Mutating an antibody Fv against a DUF4242 domain-containing protein

The surface this antibody covered was mostly helical, with a few strand and loop residues lying alongside the helices. The target was a DUF4242 domain-containing protein, possibly just one domain of it.

Target sequence: MPHVLAKLKNVPLETIKAILEKDKAFHASQGMYLEYLWQNADDENEVQFLFKIDNLDKTKALIHKLHTDALVQDLNANLPEMTYLK

Starting Fv: VH: EVQLVESGGGLVKPGGSLKLSCAASGFTLRGFWNSWVRQSPEKRLEWVAEVLPDRDYKYYPDTLTGRFTISRDNAKNTLYLEMTSLRSEDTAMYYCASIIQGVEYWGQGTLVTVSA VL: DIVMTQSPSSLAVSVGEKVTMSCRSSQSLFNVFSLINSLAWFQQKPGQSPKMLIYWGSNRASGVPDRFTGSGSGTDFTLTISSVQAEDLAVYYCKQNLASYTFGGGTKLEIK

Co-folded model of the target and the binder:
């Protein structure tokens, strides 16, 4: 079962938790299901979150589109680093 | 400046096939999102196909699965929509569209009429 | 699919009046991966193809007059025309650009 791990720095846990709760329906519609959300034990402003995903290629394409949209708007957008797992 | 020009529309019988073309100028299609969107006689707009930059990933609505194929010829800077097993509900104005740094550009459209 | 609902379906106003129209999505169009509201507004004048007015919820496309303002976030978006001109006669569509692009049903603006 493929997964994707997102690592996001320079954000409080509670901010990301709130966003992920609002994003849940969208993620599910795209075959992405949040399984875990962690805060780095040595850095309160780094979080990691793991999705189970239905389709690796579809998720890669979606994330590429969304990240590109953000970077066109703001070259310094604070976007998660993605690690795809199979 | 950015231009998209569709061609290849026409009258076709149910079950027939048609291939639409979209010639782009003022930018290179490969670097951007390219799509086809149709507008029914009732003026409803519906996205029908997309190809992503670089990777040639292609996406379609579930309702059109297996009948429509988007492709891009980078040497000719031209986007295509190949339509097969056409039905009367496919009658629409077909537009080519590209998203360039958040801004979406549309062509003038080419009319496809499917009738007996 | 993300359902886009526009209201009203039509309205008629006089030149110089202020117009607002709404677009509501079945899901938030802002998310952690895009950091923008993936909502666009299009204008389609009679006999013409749609033209983008607003992208990312509130950014005016090049050449769009200042009287057009997009606002809102998440699921609720508004297009405002501060002082309607005769050339604003059109159907206005919203579109989500988040995934599997969908359009609202349109708002027809008529000039009295």
């Amino acid at each position: 079962m493929p997964h994707v791990l997102a690592k996001l720095k320079n954000v409080p846990l509670e901010t990301i938790k709130a966003i992920l709760e609002k994003d849940k329906a969208f993620h599910a519609s795209q075959g992405m299901y949040l399984e875990y959300l962690w805060q780095n034990a040595d850095d309160e402003n780094e979080v990691q979150f793991l999705f189970k995903i239905d389709n690796l290629d579809k998720t890669k394409a979606l994330i590429h589109k969304l990240h590109t949209d953000a970077l066109v708007q703001d070259l310094n957008a604070n976007l998660p680093e993605m690690t795809y797992l199979k | 400046e950015v231009q998209l020009v569709e061609s290849g529309g026409g009258l076709v019988k149910p079950g027939g096939s048609l291939k639409l073309s979209c010639a782009a100028s003022g930018f290179t299609l490969r670097g951007f999102w390219n799509s086809w969107v149709r507008q029914s006689p009732e003026k409803r707009l519906e996205w029908v196909a997309e190809v992503l930059p670089d990777r040639d990933y292609k996406y379609y609505p579930d309702t059109l699965t297996g009948r429509f194929t988007i492709s891009r010829d980078n040497a000719k800077n031209t986007l295509y929509l190949e339509m097969t097993s056409l039905r009367s509900e496919d009658t629409a104005m077909y537009y080519c569209a590209s998203i360039i740094q958040g801004v979406e550009y549309w062509g003038q459209g080419t009319l496809v009429t499917v009738s007996a | 699919d993300i359902v886009m609902t526009q209201s009203p379906s039509s309205l008629a106003v006089s030149v110089g009046e202020k117009v607002t129209m709404s677009c509501r999505s079945s899901q938030s169009l802002f998310n952690v991966f895009s950091l923008i509201n993936s909502l666009a507004w299009f204008q389609q004048k009679p006999g013409q193809s749609p033209k983008m007015l607003i992208y990312w919820g509130s950014n005016r496309a090049s050449g769009v007059p200042d009287r057009f303002t997009g606002s809102g976030s998440g699921t609720d978006f508004t297009l405002t025309i501060s002082s309607v001109q005769a050339e604003d006669l059109a159907v206005y569509y919203c579109k989500q650009n988040l995934a599997s692009y969908t359009f609202g049903g349109g708002t027809k603006l008529e000039i009295k």

All structures and rankings here were computed predictions, not laboratory measurements. Numbering runs sequentially along each chain rather than following an antibody scheme. Each design was made from, and compared with, the incumbent, meaning the best design so far.

The first design carried light-chain Phe30Glu/Ser34Gly in CDR-L1. Phe30 had grazed the target's Asp23, and Ser34 had rested on its Leu66. It ranked worse, and no reliable pose emerged. A carboxylate near Asp23 or a loop loosened by glycine could have been responsible.

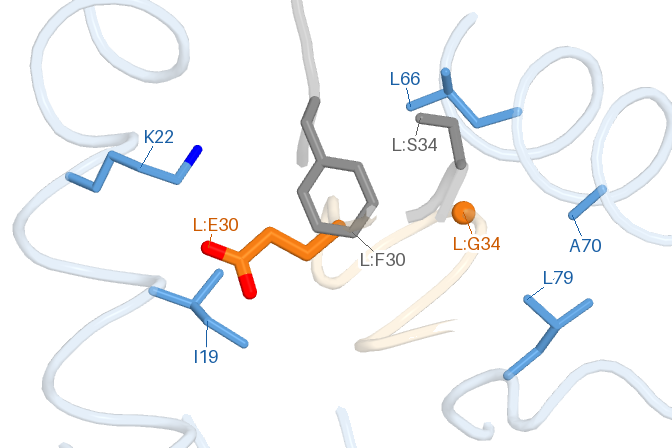
Light-chain Phe30Glu/Ser34Gly near target Ile19, Lys22 and Leu66, with old side chains gray, new ones orange and target residues blue. In every panel, a dashed line is a polar contact in that particular model; the discussion ignores those that don't recur across predictions.

Light-chain Phe30Met/Val32Lys also replaced a valine that lay against target Ile19 and hydrogen-bonded to Asp23 through its backbone. This was a poorer predicted binder with an uncertain placement. Lysine probably suited the greasy surroundings badly, though it was not tested alone.

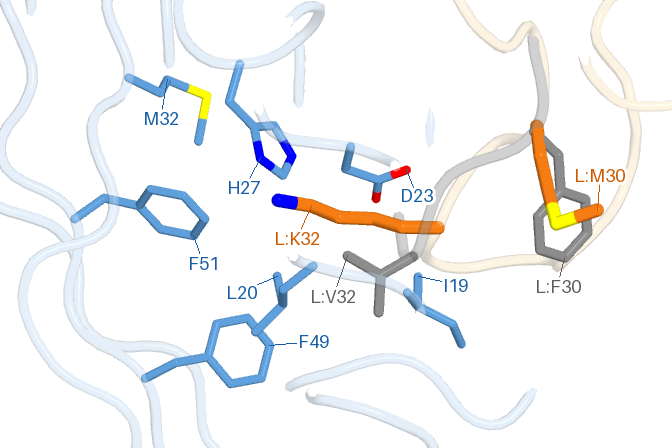
Light-chain Phe30Met/Val32Lys overlaid on the earlier pose, near target Ile19, Leu20 and Asp23.

Light-chain Phe33Tyr altered a ring nestled among the target's His27, Met32, Phe49, Phe51, Ile63, Leu66, His67, Pro80 and Met82. The design ranked worse and could not be placed with confidence. Only a hydroxyl had been added, suggesting that this largely nonpolar pocket lacked room or a partner for it.

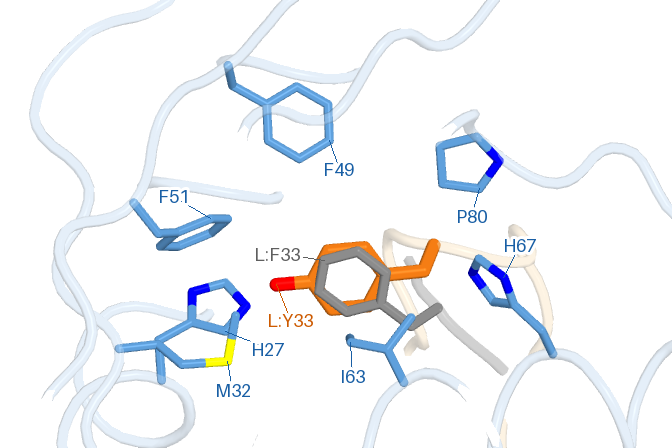
Light-chain Phe33Tyr among target His27, Met32, Phe49, Phe51 and Ile63.

Light-chain Val32Gly/Phe33Leu changed that ring together with the valine on target Ile19. Predicted binding was poorer, and the pose was unresolved. Both side chains shrank, so lost hydrophobic packing was a plausible cause.

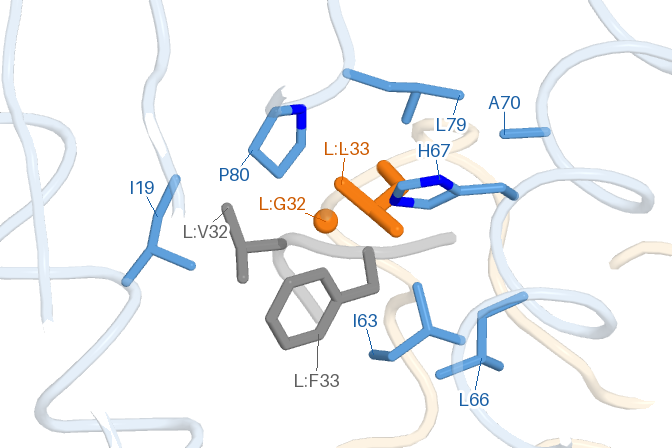
Light-chain Val32Gly/Phe33Leu overlaid on the earlier pose, near target Ile19, Ile63 and Leu66.

Heavy-chain Tyr59Phe, at a CDR-H2 residue touching target Ala61, came with light-chain Val32Glu, at the Ile19 contact. The pair ranked worse, without a trustworthy pose. An acid among nonpolar residues and near target Asp23 seemed a likelier problem than the missing hydroxyl.

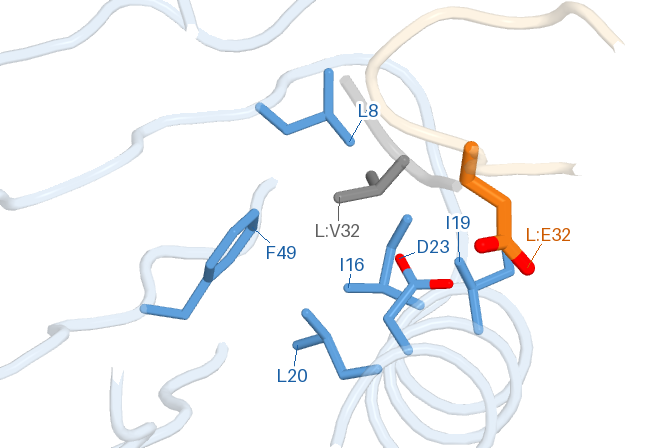
Light-chain Val32Glu overlaid on the earlier pose, near target Ile19, Leu20 and Asp23.

Next came heavy-chain Leu52Ile with light-chain Phe30Asn, replacing residues that had touched target Ala61 and skimmed Asp23, respectively. The ranking was about level, so the starting design stayed the incumbent. The isoleucine met target His64 and the asparagine hydrogen-bonded to Lys22, but packing on Ala61, Gln73 and Leu79 was lost elsewhere, perhaps cancelling any gain.

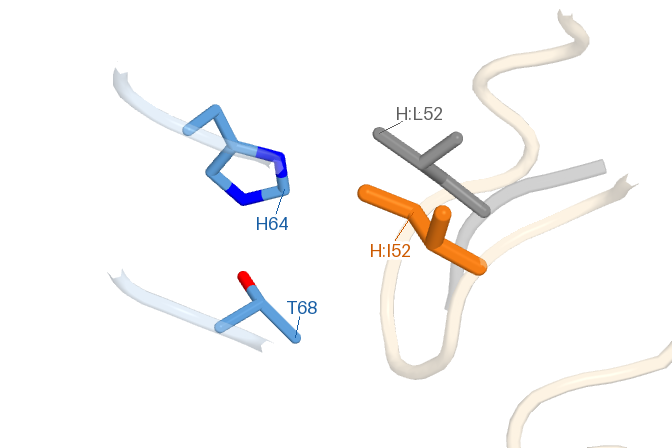
Heavy-chain Leu52Ile near target His64 and Thr68, with the old binder overlaid on the new pose.

Heavy-chain Gln101Arg/Gly102Thr changed CDR-H3, where the glutamine had leaned on target Val72 and the glycine had just reached it. This design ranked better and became the incumbent. Both new residues only brushed Val72 and Gln73, so the contacts did not explain the improvement.

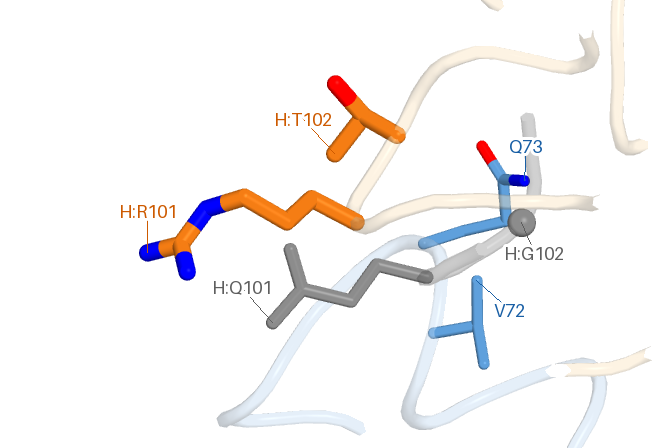
Heavy-chain Gln101Arg/Gly102Thr near target Val72 and Gln73, with the old binder overlaid on the new pose.

Heavy-chain Arg101Lys/Thr102Trp revisited those light contacts with target Val72 and Gln73. It was a far poorer predicted binder and had no dependable pose. The bulky indole may have crowded the helix, or arginine may have supplied something lysine could not.

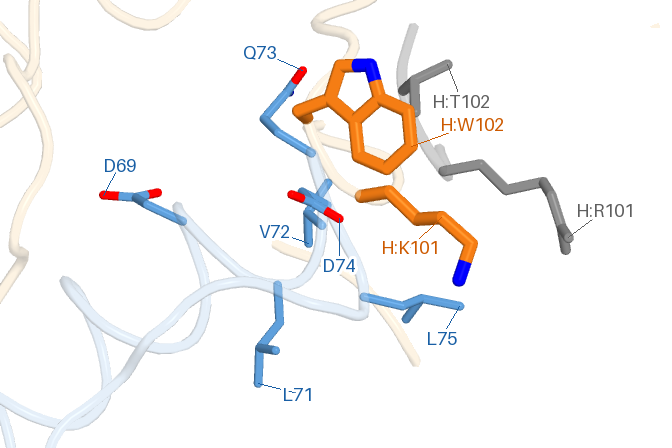
Heavy-chain Arg101Lys/Thr102Trp overlaid on the earlier pose, near target Val72, Gln73 and Leu75.

Light-chain Phe30Ile/Val32Ile returned to CDR-L1. In the incumbent, Phe30 lay on target Ile19, while Val32 fitted among Ile16, Ile19, Leu20 and Phe49. The design ranked far worse, its placement unclear. Both replacements were hydrophobic, which hinted that shape mattered here as well as greasiness.

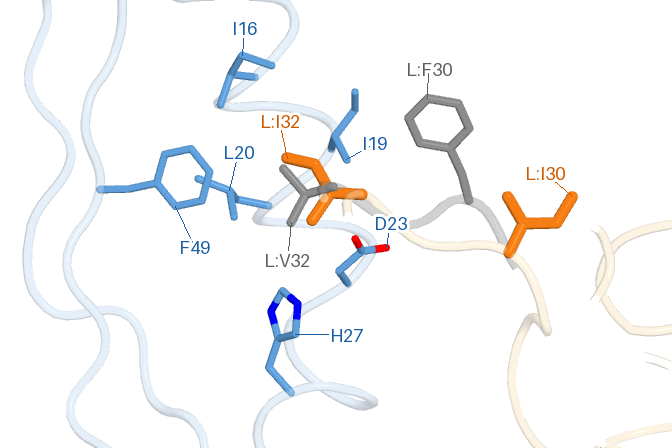
Light-chain Phe30Ile/Val32Ile beside target Ile16, Ile19, Leu20 and Phe49.

Heavy-chain Ile99Val was paired with light-chain Leu35Arg, at residues that had contacted target Val72 and Leu8, respectively. Predicted binding was far poorer, and no convincing pose was found. Putting a charge against Leu8 may have been costly, although the shortened heavy-chain residue could have contributed.

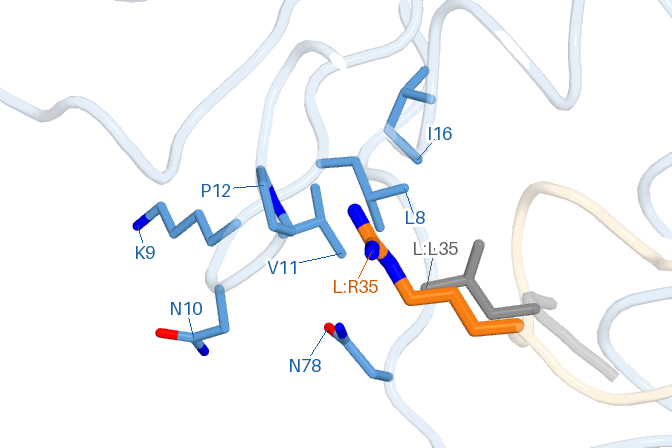
Light-chain Leu35Arg overlaid on the earlier pose, near target Leu8, Val11 and Asn78.

Heavy-chain Ile100Leu changed a residue with no consistent target contact, while light-chain Ala99Leu changed a CDR-L3 residue on target Phe26. Together they ranked better and were carried forward. The light-chain leucine reached Phe26 and Gln30, and the heavy-chain one grazed Val72. Heavy-chain Trp33 also met Val72, and heavy-chain Arg101 gained a backbone-to-backbone hydrogen bond with it, plus packing on Leu75. Closer seating at both sites may have helped, but neither mutation was isolated.

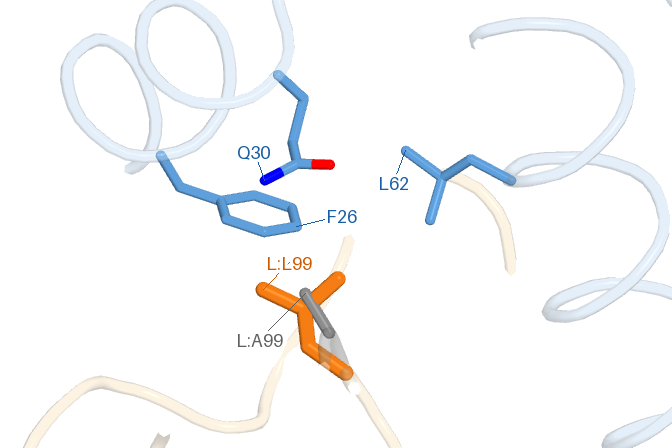
Light-chain Ala99Leu beside target Phe26, Gln30 and Leu62.

Heavy-chain Tyr57Ile replaced a ring lying on target Ala61 and His64. The ranking was essentially unchanged, and the incumbent stayed. Isoleucine made no lasting contact, so the ring's packing apparently counted for little.

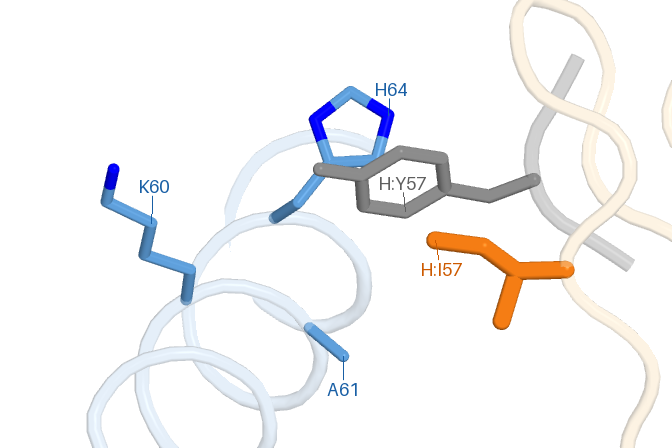
Heavy-chain Tyr57Ile near target Lys60, Ala61 and His64.

Light-chain Ser34Thr added a methyl to a residue in loose contact with target Leu66, Ala70, Asn78 and Leu79. It ranked about the same and was not kept. Threonine settled onto Leu66 and Leu79, but light-chain Leu35 left target Asn78 and light-chain Asn97 lost its backbone hydrogen bond to Lys65, possibly an even trade.

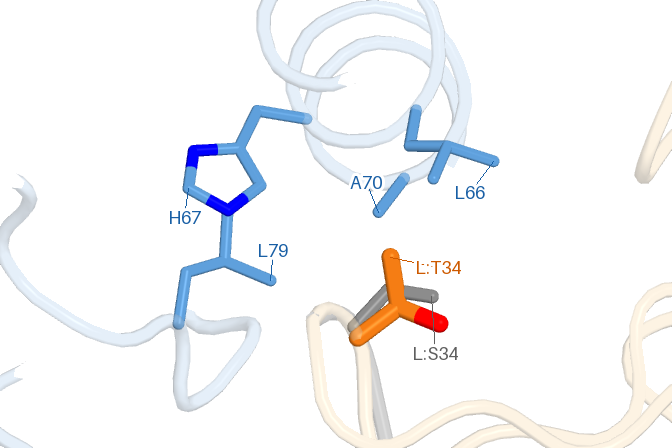
Light-chain Ser34Thr beside target Leu66, Ala70 and Leu79.

Light-chain Tyr55Arg/Tyr101Arg replaced a framework tyrosine on target Gln73 and a CDR-L3 tyrosine that touched Lys65 and hydrogen-bonded to Asp69. The result was a comparable predicted binder, leaving the incumbent in place. Light-chain Arg55 still met Gln73. Light-chain Arg101 formed a salt bridge with Asp69 but sat near the positive Lys65, so attraction and repulsion may have balanced.

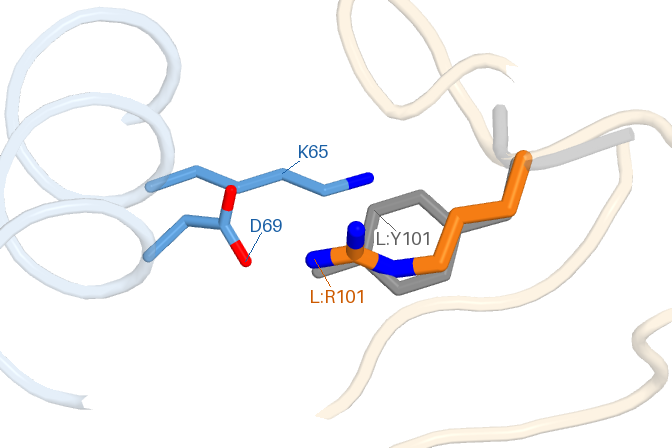
Light-chain Tyr101Arg near target Lys65 and Asp69.

Heavy-chain Ile99Lys, at the residue on target Val72, was combined with light-chain Ser34Thr, at the loose contact around Leu66 and Leu79. This ranked far better and took over as incumbent. The lysine kept the Val72 packing and added a salt bridge to Asp69, while heavy-chain Glu50 paired with target Lys65. Threonine repeated its earlier gains and losses, and light-chain Tyr101 came off Lys65. Since Ser34Thr alone had been neutral, the lysine was the likely driver, offering both a nonpolar stem and a complementary charge.

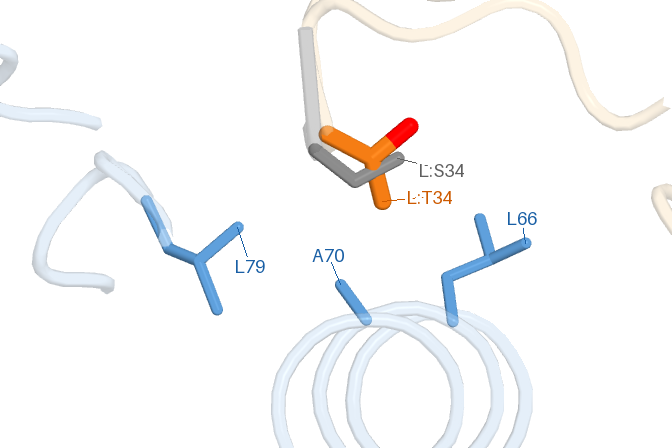
Light-chain Ser34Thr among target Leu66, Ala70 and Leu79.

Heavy-chain Trp33Leu altered a CDR-H1 residue spread across target Lys65, Thr68, Asp69 and Val72. It was a better predicted binder and became the incumbent. Leucine touched only Val72, so less contact accompanied a better rank. Removing the indole may have relieved crowding around Asp69.

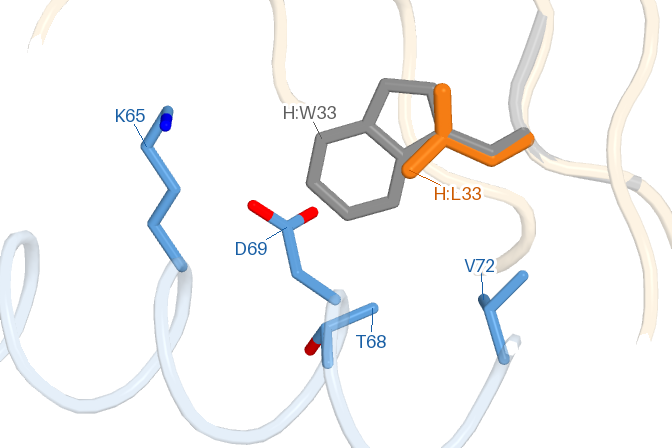
Heavy-chain Trp33Leu beside target Lys65, Thr68, Asp69 and Val72.

Light-chain Tyr101Arg was then tried alone, replacing the tyrosine hydrogen-bonded to target Asp69. It ranked roughly level and was not adopted. Light-chain Thr34 picked up target Ala70, and the arginine again bridged to Asp69 while approaching Lys65, consistent with offsetting charges.

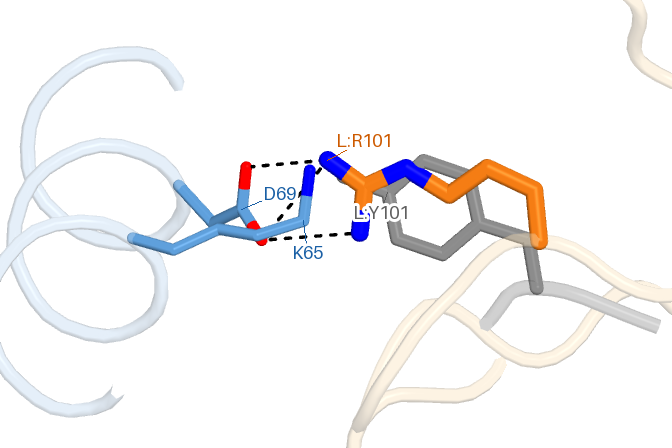
Light-chain Tyr101Arg with target Lys65 and Asp69.

Heavy-chain Leu33Phe/Leu52Val changed the leucines resting on target Val72 and Thr68, respectively. The design ranked far worse. Phenylalanine covered Thr68, Asp69 and Val72, valine only skimmed His64, and heavy-chain Pro53 and Lys99 both lost Val72. Renewed aromatic crowding would fit the tryptophan result, but the smaller valine could also have been responsible.

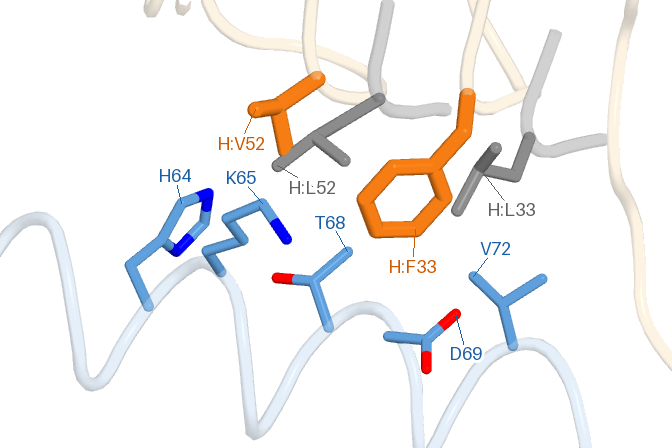
Heavy-chain Leu33Phe/Leu52Val near target His64, Thr68, Asp69 and Val72.

The best design overall therefore carried heavy-chain Trp33Leu/Ile99Lys/Ile100Leu/Gln101Arg/Gly102Thr and light-chain Ser34Thr/Ala99Leu. It ranked far better than the start, with a confidently predicted interface.

Final Fv: VH: EVQLVESGGGLVKPGGSLKLSCAASGFTLRGFLNSWVRQSPEKRLEWVAEVLPDRDYKYYPDTLTGRFTISRDNAKNTLYLEMTSLRSEDTAMYYCASKLRTVEYWGQGTLVTVSA VL: DIVMTQSPSSLAVSVGEKVTMSCRSSQSLFNVFTLINSLAWFQQKPGQSPKMLIYWGSNRASGVPDRFTGSGSGTDFTLTISSVQAEDLAVYYCKQNLLSYTFGGGTKLEIK

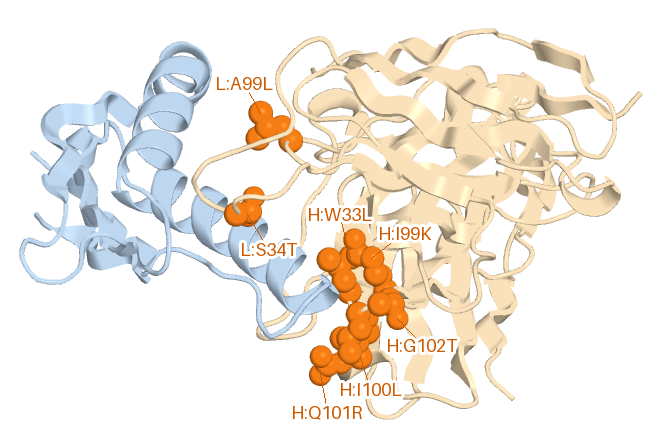
The final complex, with the target pale blue, the binder pale orange and side chains differing from the start as orange spheres.

Against this target, the predictions favored a closely fitted hydrophobic CDR-L1. Light-chain Phe33 filled the pocket lined by target Met32, Phe51, Ile63 and Met82, with light-chain Val32 beside it among target Ile16, Ile19, Leu20 and Phe49. Light-chain Leu35 covered target Leu8, serine or threonine served at light-chain position 34, and light-chain Leu98 and Leu99 lay on target Phe26.

Around target Val72, they favored heavy-chain leucines at 33 and 100, Arg101 with Thr102 making a close approach to the helix, and lysine at 99 near target Asp69. That lysine's salt bridge and the heavy-chain Glu50 bridge to target Lys65 were not evident in the final model, where Glu50 lay near the like-charged Asp69, so those pairings remained tentative.

The predictions disfavored tyrosine at light-chain 33 and, judging from paired mutations, any replacement tried at light-chain 32 or a charge at light-chain 35. Large aromatics at heavy-chain 33 or 102 also looked best avoided, and arginine at light-chain 101 brought no net gain beside the target's opposing Lys65 and Asp69 charges.